# Fitting a nanobody to muconolactone Delta-isomerase

How do you grip a protein surface where greasy side chains sit right beside charged ones? That is the problem posed by this site on muconolactone Delta-isomerase from Actinomycetota. A helix and its neighbouring loops mix prolines, valine, leucine and tryptophan with aspartates and lysines, and a binder has to cover the first group while leaving the second either water or a polar partner.

Here is the target: MEFLVRTENTLPPDTPDDVRESLRKGERERAMQLRESGILKRLWRVPGRNATIGLYEAADPAELHDALVSLPMWKWMDITVEALATHPQEKAP

And here is the starting nanobody: EVKLVESGGGLVQPGGSLRLSCAASGRTDIIDFTGWYRQTPGKQRDLVAGILRFGSLQYGDSVKGRFTISRDNTKNTVYLQMNSLKPEDTAVYYCAAYDISPITGVWTGYWGQGTQVTVSS

Structure prediction before any mutation:
């Protein structure tokens, strides 16, 4: 199943820089693991917001949830999920 | 509501090793980041090594490959193993823990009293 996931970062803007950089590093490392496993397919930056859209592929909503909570920034994420189905125009006869 | 106590500092020759301990008590469940910092007189505290709640690690460039941070959750203790010590590693080493609230948008830093590490021939 494919999911379109919007995450908005709520980390306090005055968080100490070294903690922020540690969180960013951990986030990049975990996201790379999710890409290597095939769960995280693509990421986009949302212009004008501290937000990211990700295309995820997971077996079910529980697997998606486990992937999202495994991100170091999870505690400071405001998350919206849209489950996607194959459009009829994308299906082969 | 978090108390940190450092131990393990001392005098060591160049090339020697020390292990620092940071024992945490109180509301340790709220800690998002624990780090070892060091300070020499007249300078700001610099991050030496850090560990996130989920185990991701960070090291300062000058200590990569020589220092190792680790955590024992059963003892609520974070360790810094310092190998191949150099005179420039001489400093007061502080343990710090950060609680970053997603609800209030406020962060709190808890600090230990520091432990002296001296590397001298």
């Amino acid at each position: 199943m494919e999911f379109l996931v919007r995450t908005e970062n709520t980390l306090p803007p005055d968080t100490p820089d070294d903690v922020r950089e540690s969180l960013r590093k951990g986030e990049r490392e975990r996201a790379m693991q999710l890409r290597e496993s095939g769960i995280l397919k693509r990421l986009w930056r949302v212009p004008g917001r501290n937000a990211t859209i990700g295309l995820y592929e997971a077996a079910d909503p529980a697997e998606l949830h486990d992937a999202l909570v495994s991100l170091p920034m999870w505690k400071w994420m405001d998350i919206t999920v849209e489950a996607l189905a194959t459009h009829p125009q994308e299906k082969a006869p | 509501e978090v108390k940190l106590v450092e131990s393990g500092g001392g005098l060591v020759q160049p090339g020697g090793s020390l292990r620092l301990s940071c024992a945490a008590s109180g509301r340790t469940d709220i800690i998002d980041f624990t780090g070892w910092y060091r300070q020499t007189p007249g300078k700001q505290r610099d991050l030496v090594a850090g560990i996130l709640r989920f185990g991701s690690l960070q090291y300062g460039d000058s200590v990569k490959g020589r220092f190792t941070i680790s955590r024992d959750n059963t003892k609520n203790t974070v360790y810094l193993q310092m190998n191949s010590l150099k005179p420039e590693d001489t400093a007061v080493y502080y343990c710090a823990a950060y609680d970053i609230s997603p609800i209030t948008g406020v962060w709190t830093g808890y600090w230990g009293q520091g432990t002296q590490v001296t590397v001298s021939s």

We number each chain sequentially, without an antibody scheme. All structures are computed rather than measured, and each effect on binding reflects how a prediction model rates the interface.

At the start, the binder's F33, L52, Q58 and Y98 lie along the target helix, around V19, S22 and L23, while its framework residues Y37 and L47 meet target D18. On the loops, binder D32, I100 and P102 gather around target K75 and W76, and binder W107 rests on target D14 and P16. We compare each design with the current lead, the best one so far.

## 1. G105K

We begin in CDR3 with G105K, and the modelled interface improves. The glycine only grazes target P12 and D14, whereas the lysine packs against P12. Its long hydrocarbon stem probably gives the proline ring a surface that glycine cannot supply. This design becomes the current lead.

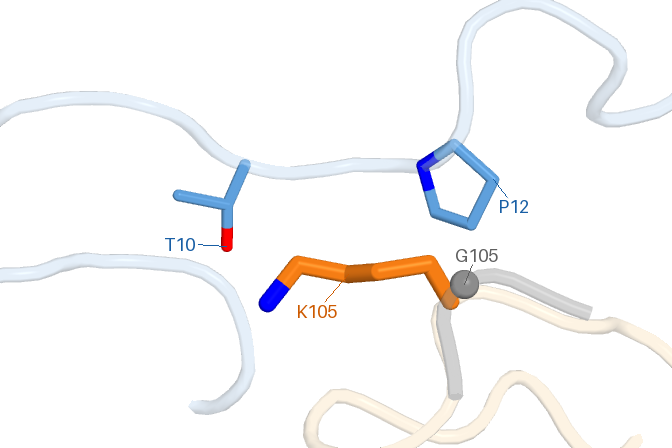
G105K, with the old side chain in gray, the new one in orange, and target T10 and P12 in blue. Dashes in these pictures mark polar contacts in a single prediction; some don't hold up in repeat predictions, and the text doesn't count them.

## 2. P102K

In the same loop, P102K is predicted to destabilize the complex. The proline rests against target K75, but the model cannot place the new lysine reliably. Repulsion between the positive charges is a reasonable guess, though we have no dependable geometry to support it. Proline stays.

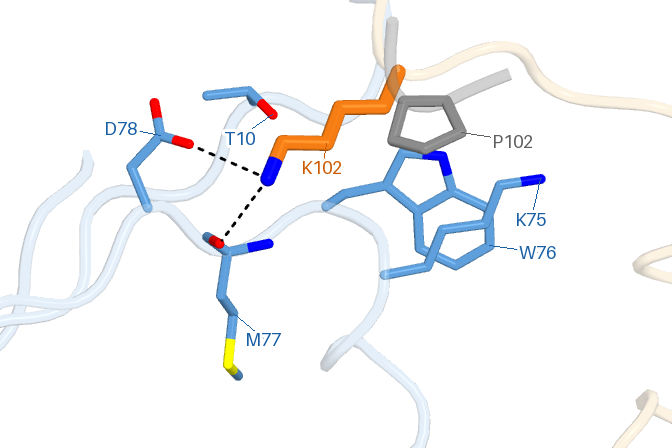
P102K, shown with target T10, K75, W76, M77 and D78.

## 3. D32Y

Now we move to CDR1 for D32Y, and predicted binding is weaker. The aspartate forms a salt bridge with target K75 and packs against both K75 and W76. Where the tyrosine sits is uncertain, but a neutral ring cannot replace a charge pair, which likely explains the loss. We keep the aspartate.

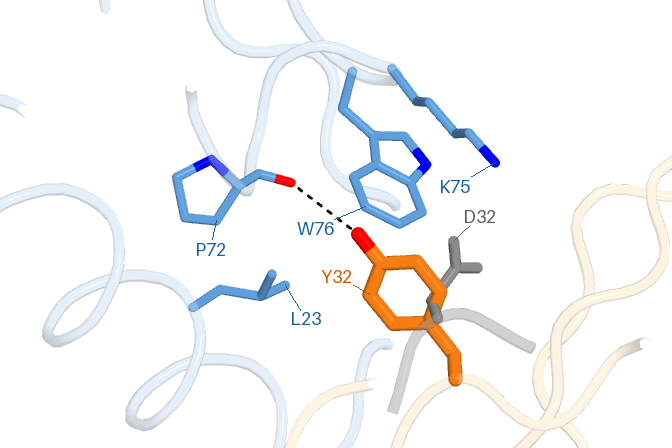
D32Y among target L23, P72, K75 and W76.

## 4. P102V

Back in CDR3, P102V is inferior to the current lead by the score. We trade proline's contact with target K75 for a valine with no settled position. Valine is similar in size and also nonpolar, so perhaps the trouble is that it gives up the ring's restraint on the backbone and offers nothing in return.

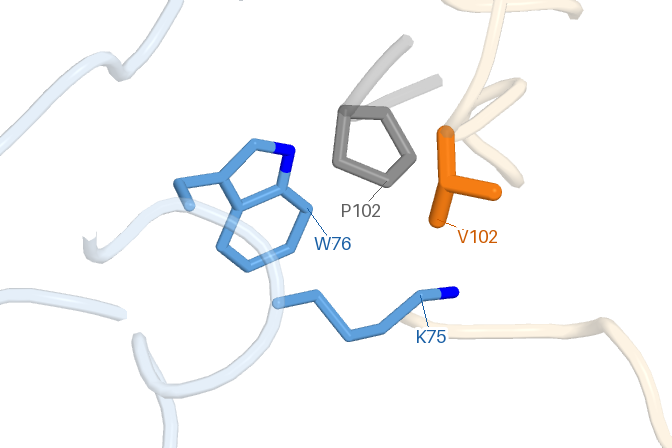
P102V beside target K75 and W76.

## 5. S101F

One residue earlier in CDR3 comes S101F, and the modelled interface deteriorates sharply. The serine only brushes target W76, and the phenylalanine has no trustworthy placement, so contacts do not explain a loss this large. The loop may need a small or polar residue here to hold its shape.

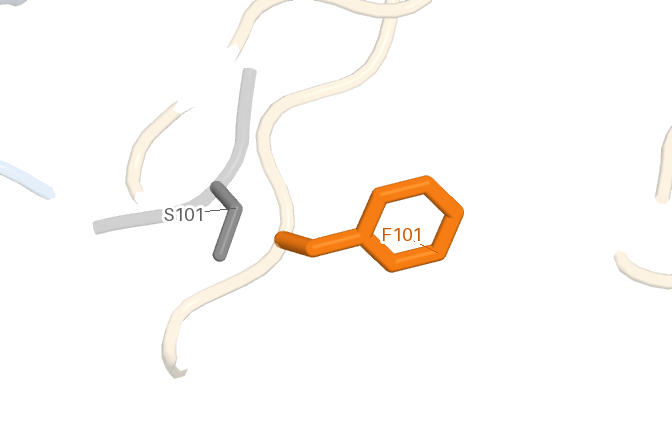
S101F, with no target residue near enough to be drawn.

## 6. L52I + P102L

This design pairs L52I in CDR2 with P102L in CDR3, and it is predicted to bind more weakly. In the current lead, binder L52 lies against target L23, and binder P102 against target K75. Neither replacement is positioned with confidence. Branching closer to the backbone might spoil the fit at 52, or losing the ring might loosen CDR3, but we cannot separate the two.

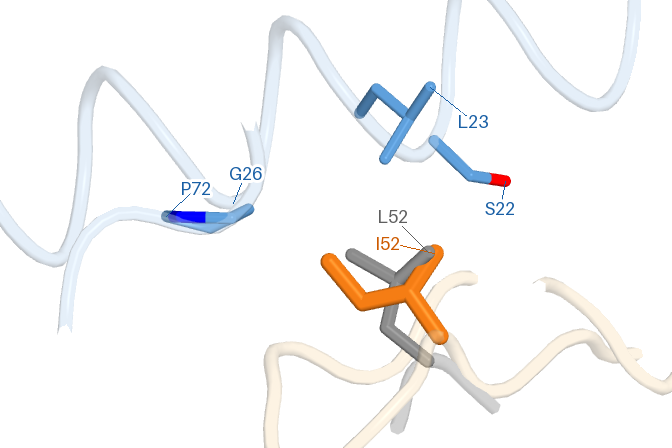
The L52I swap, with target S22, L23, G26 and P72.

## 7. F33R + P102L

With F33R in CDR1 and P102L in CDR3, predicted binding is far weaker. Binder F33 covers V19 and S22 on the target helix while binder P102 meets target K75, and the model leaves both new side chains unresolved. A charge would plausibly sit poorly against valine. The fall is steeper than in the previous design, which shares P102L, so suspicion falls on the arginine, although it is not tested alone.

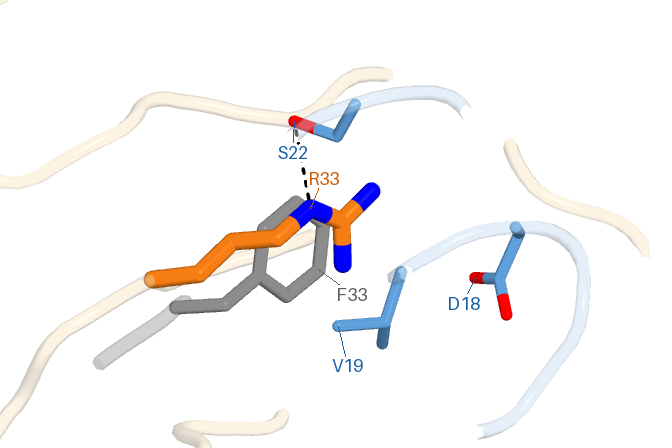
The F33R swap, with target D18, V19 and S22.

## 8. K105H

Revisiting position 105 in CDR3 with K105H gives a design that is inferior by the score. The packing shifts from target P12, with lysine, to target T10, with histidine. It seems that a long, flexible chain covers the proline better than either a short ring or glycine does. Lysine stays in the current lead.

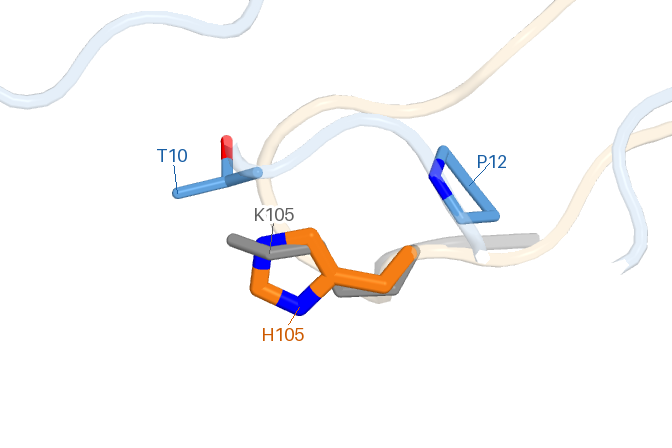
K105H next to target T10 and P12.

## 9. S101Y

The CDR3 swap S101Y is predicted to destabilize the complex. Serine's glancing contact with target W76 gives way to a tyrosine whose position is unclear, so again the contacts tell us little. The penalty is milder than with phenylalanine, but both aromatic rings lose, which suggests that bulk is unwelcome here.

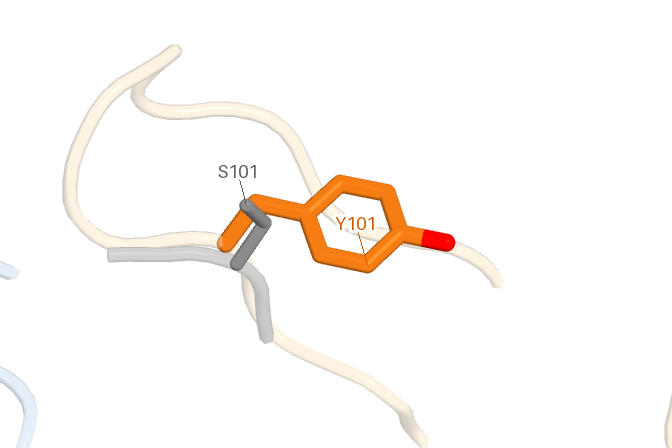
S101Y, with no target residue within drawing range.

## 10. F54S

In CDR2 we have F54S, and the modelled interface improves greatly. Phenylalanine packs against target P72, and so does serine, so the contacts alone do not account for the gain. Possibly the large ring crowds this target loop, and a small polar residue lets the surfaces settle together. The current lead now carries G105K + F54S.

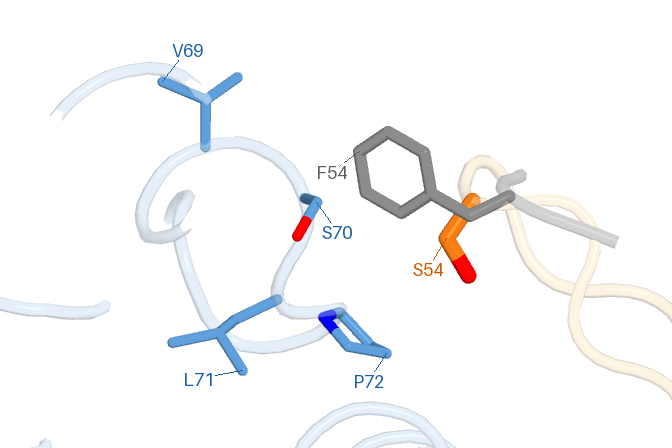
F54S alongside target V69, S70, L71 and P72.

## 11. L52V + Q58W

Both swaps in L52V + Q58W fall in CDR2, and the design is predicted to bind more weakly. Valine retains leucine's contacts with target S22 and L23. Tryptophan still lies against S22, but it loses glutamine's hydrogen bond to that residue's backbone, along with the packing on target K25. Those losses are a plausible cause, though the shorter valine could also contribute. Neither swap is kept.

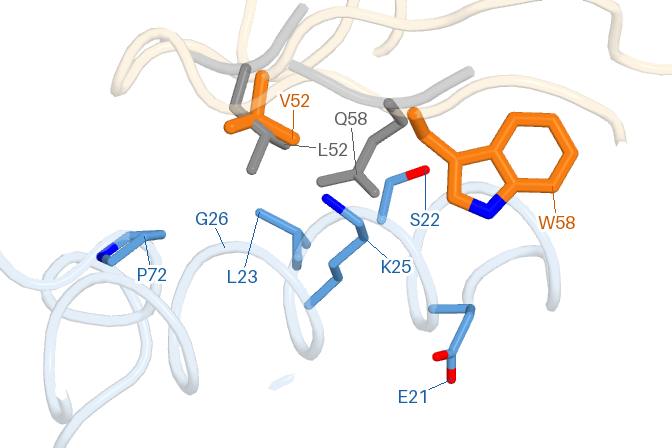
L52V + Q58W, with target E21, S22, L23, K25, G26 and P72.

## 12. Q58N + W107V

Together, Q58N in CDR2 and W107V in CDR3 are predicted to stabilize the complex. Asparagine preserves the packing on target S22 and K25, and it hydrogen-bonds to the S22 side chain where glutamine uses the backbone. Valine gives up tryptophan's hydrogen bond to the backbone of target D14 and its contact with P16, and nestles against P12, D14 and T15.

The smaller side chains may follow this surface more closely, but we cannot credit either one alone. Both join the current lead.

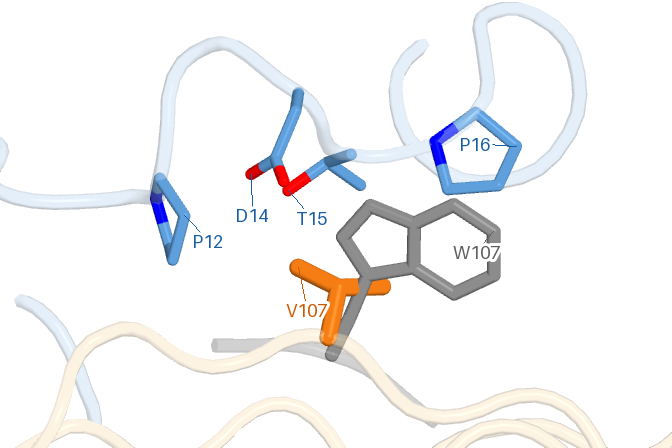
The W107V swap, with target P12, D14, T15 and P16.

## 13. F33I

With F33I in CDR1, the modelled interface deteriorates. Phenylalanine packs against target V19 and S22, while isoleucine hardly reaches them. Both are hydrophobic, so greasiness is apparently not enough, and the ring's reach and broad face probably matter. We keep phenylalanine.

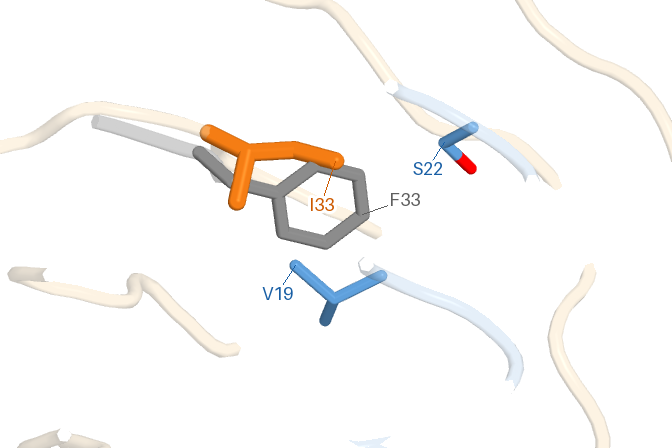
F33I by target V19 and S22.

## 14. Y98R

For Y98R in CDR3, predicted binding is weaker. Tyrosine lies on the nonpolar patch formed by target P16 and V19, which arginine merely skims. A flexible chain with a charged tip is likely to favor water over that patch, leaving it less well covered. The current lead is unchanged.

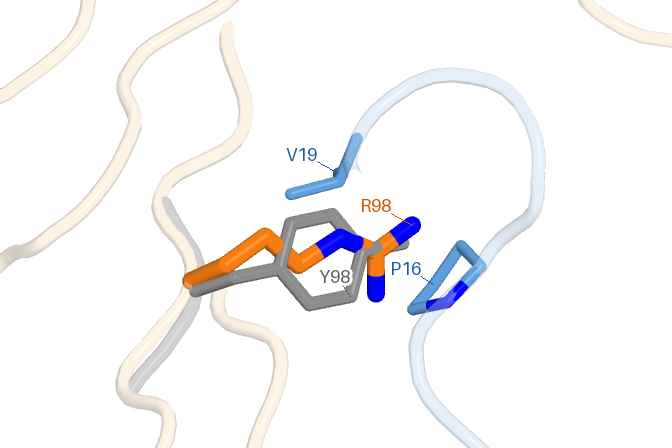
Y98R, shown with target P16 and V19.

## 15. P102E

Also in CDR3, P102E leaves predicted binding about the same. Like proline, glutamate packs against target K75, and it adds a salt bridge to it. Why no gain? The attraction may just offset the cost of a looser loop and of shedding water, which would fit the losses with valine and lysine, since neither offers that compensation. The current lead keeps proline.

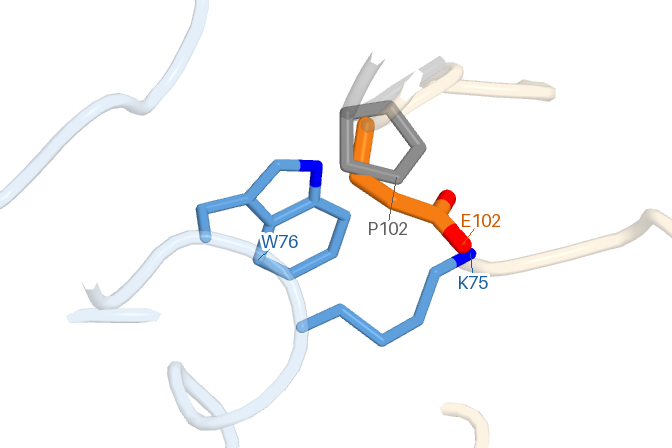
P102E near target K75 and W76.

## 16. Y98F

The CDR3 swap Y98F comes out roughly level by the score. Phenylalanine covers target P16 and V19 just as tyrosine does. Taken with the arginine result, this suggests that the ring does the work and the hydroxyl adds little. Tyrosine stays.

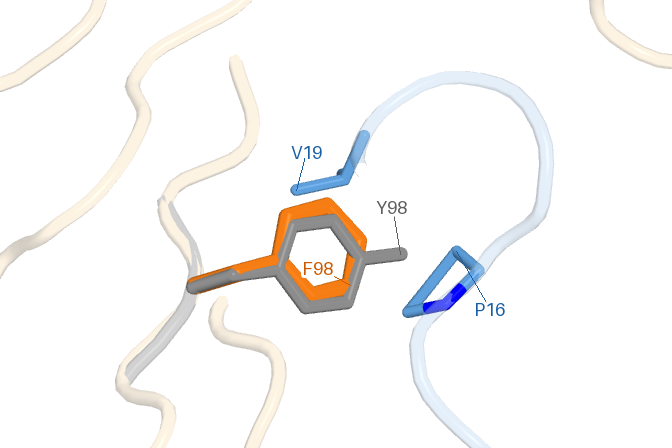
Y98F beside target P16 and V19.

## The overall lead and what the target wants

The best of the series is design 12, which carries F54S + Q58N + G105K + W107V. It is far superior to the start by the score, and its interface is predicted with confidence.

Here is its sequence: EVKLVESGGGLVQPGGSLRLSCAASGRTDIIDFTGWYRQTPGKQRDLVAGILRSGSLNYGDSVKGRFTISRDNTKNTVYLQMNSLKPEDTAVYYCAAYDISPITKVVTGYWGQGTQVTVSS

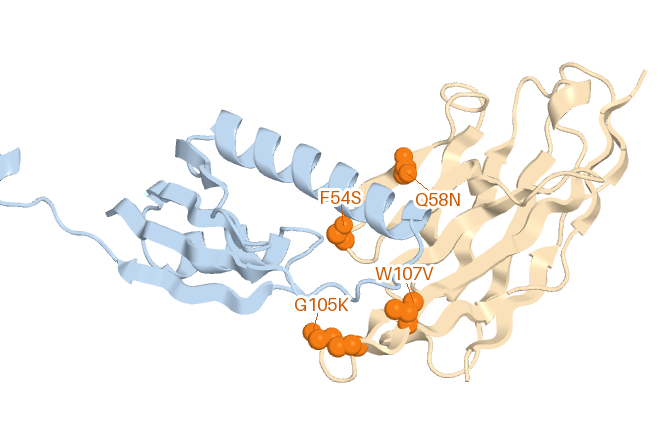
The whole final complex, with the target in pale blue, the binder in pale orange, and side chains that differ from the start as orange spheres.

So what do the predictions favor? Along the target helix, they favor aromatic rings at binder positions 33 and 98, covering target P16, V19 and S22. Binder L52 packs against target S22 and L23, and an amide at 58 supplies a hydrogen bond to S22. Binder Y37 and L47 meet target D18, and binder L57 makes a backbone hydrogen bond with target K25, though no swap tests these contacts.

Around target K75, the predictions favor an aspartate at binder position 32 and either proline or glutamate at 102. Nearby, the untested binder I100 spans target P12 and W76. Binder K105 packs on target P12 and, in the final model, also hydrogen-bonds to target T10. Binder V107 fits against the same loop, although its support comes only in combination with N58.

The things to avoid, by these predictions, are aromatic bulk at binder positions 54 and 101, where serine does better, lysine or valine at 102, and the loss of the acid at 32 or the rings at 33 and 98. The modelled site prefers flat rings over its nonpolar helix patch, a negative charge beside its K75, and small side chains at binder positions 54 and 101.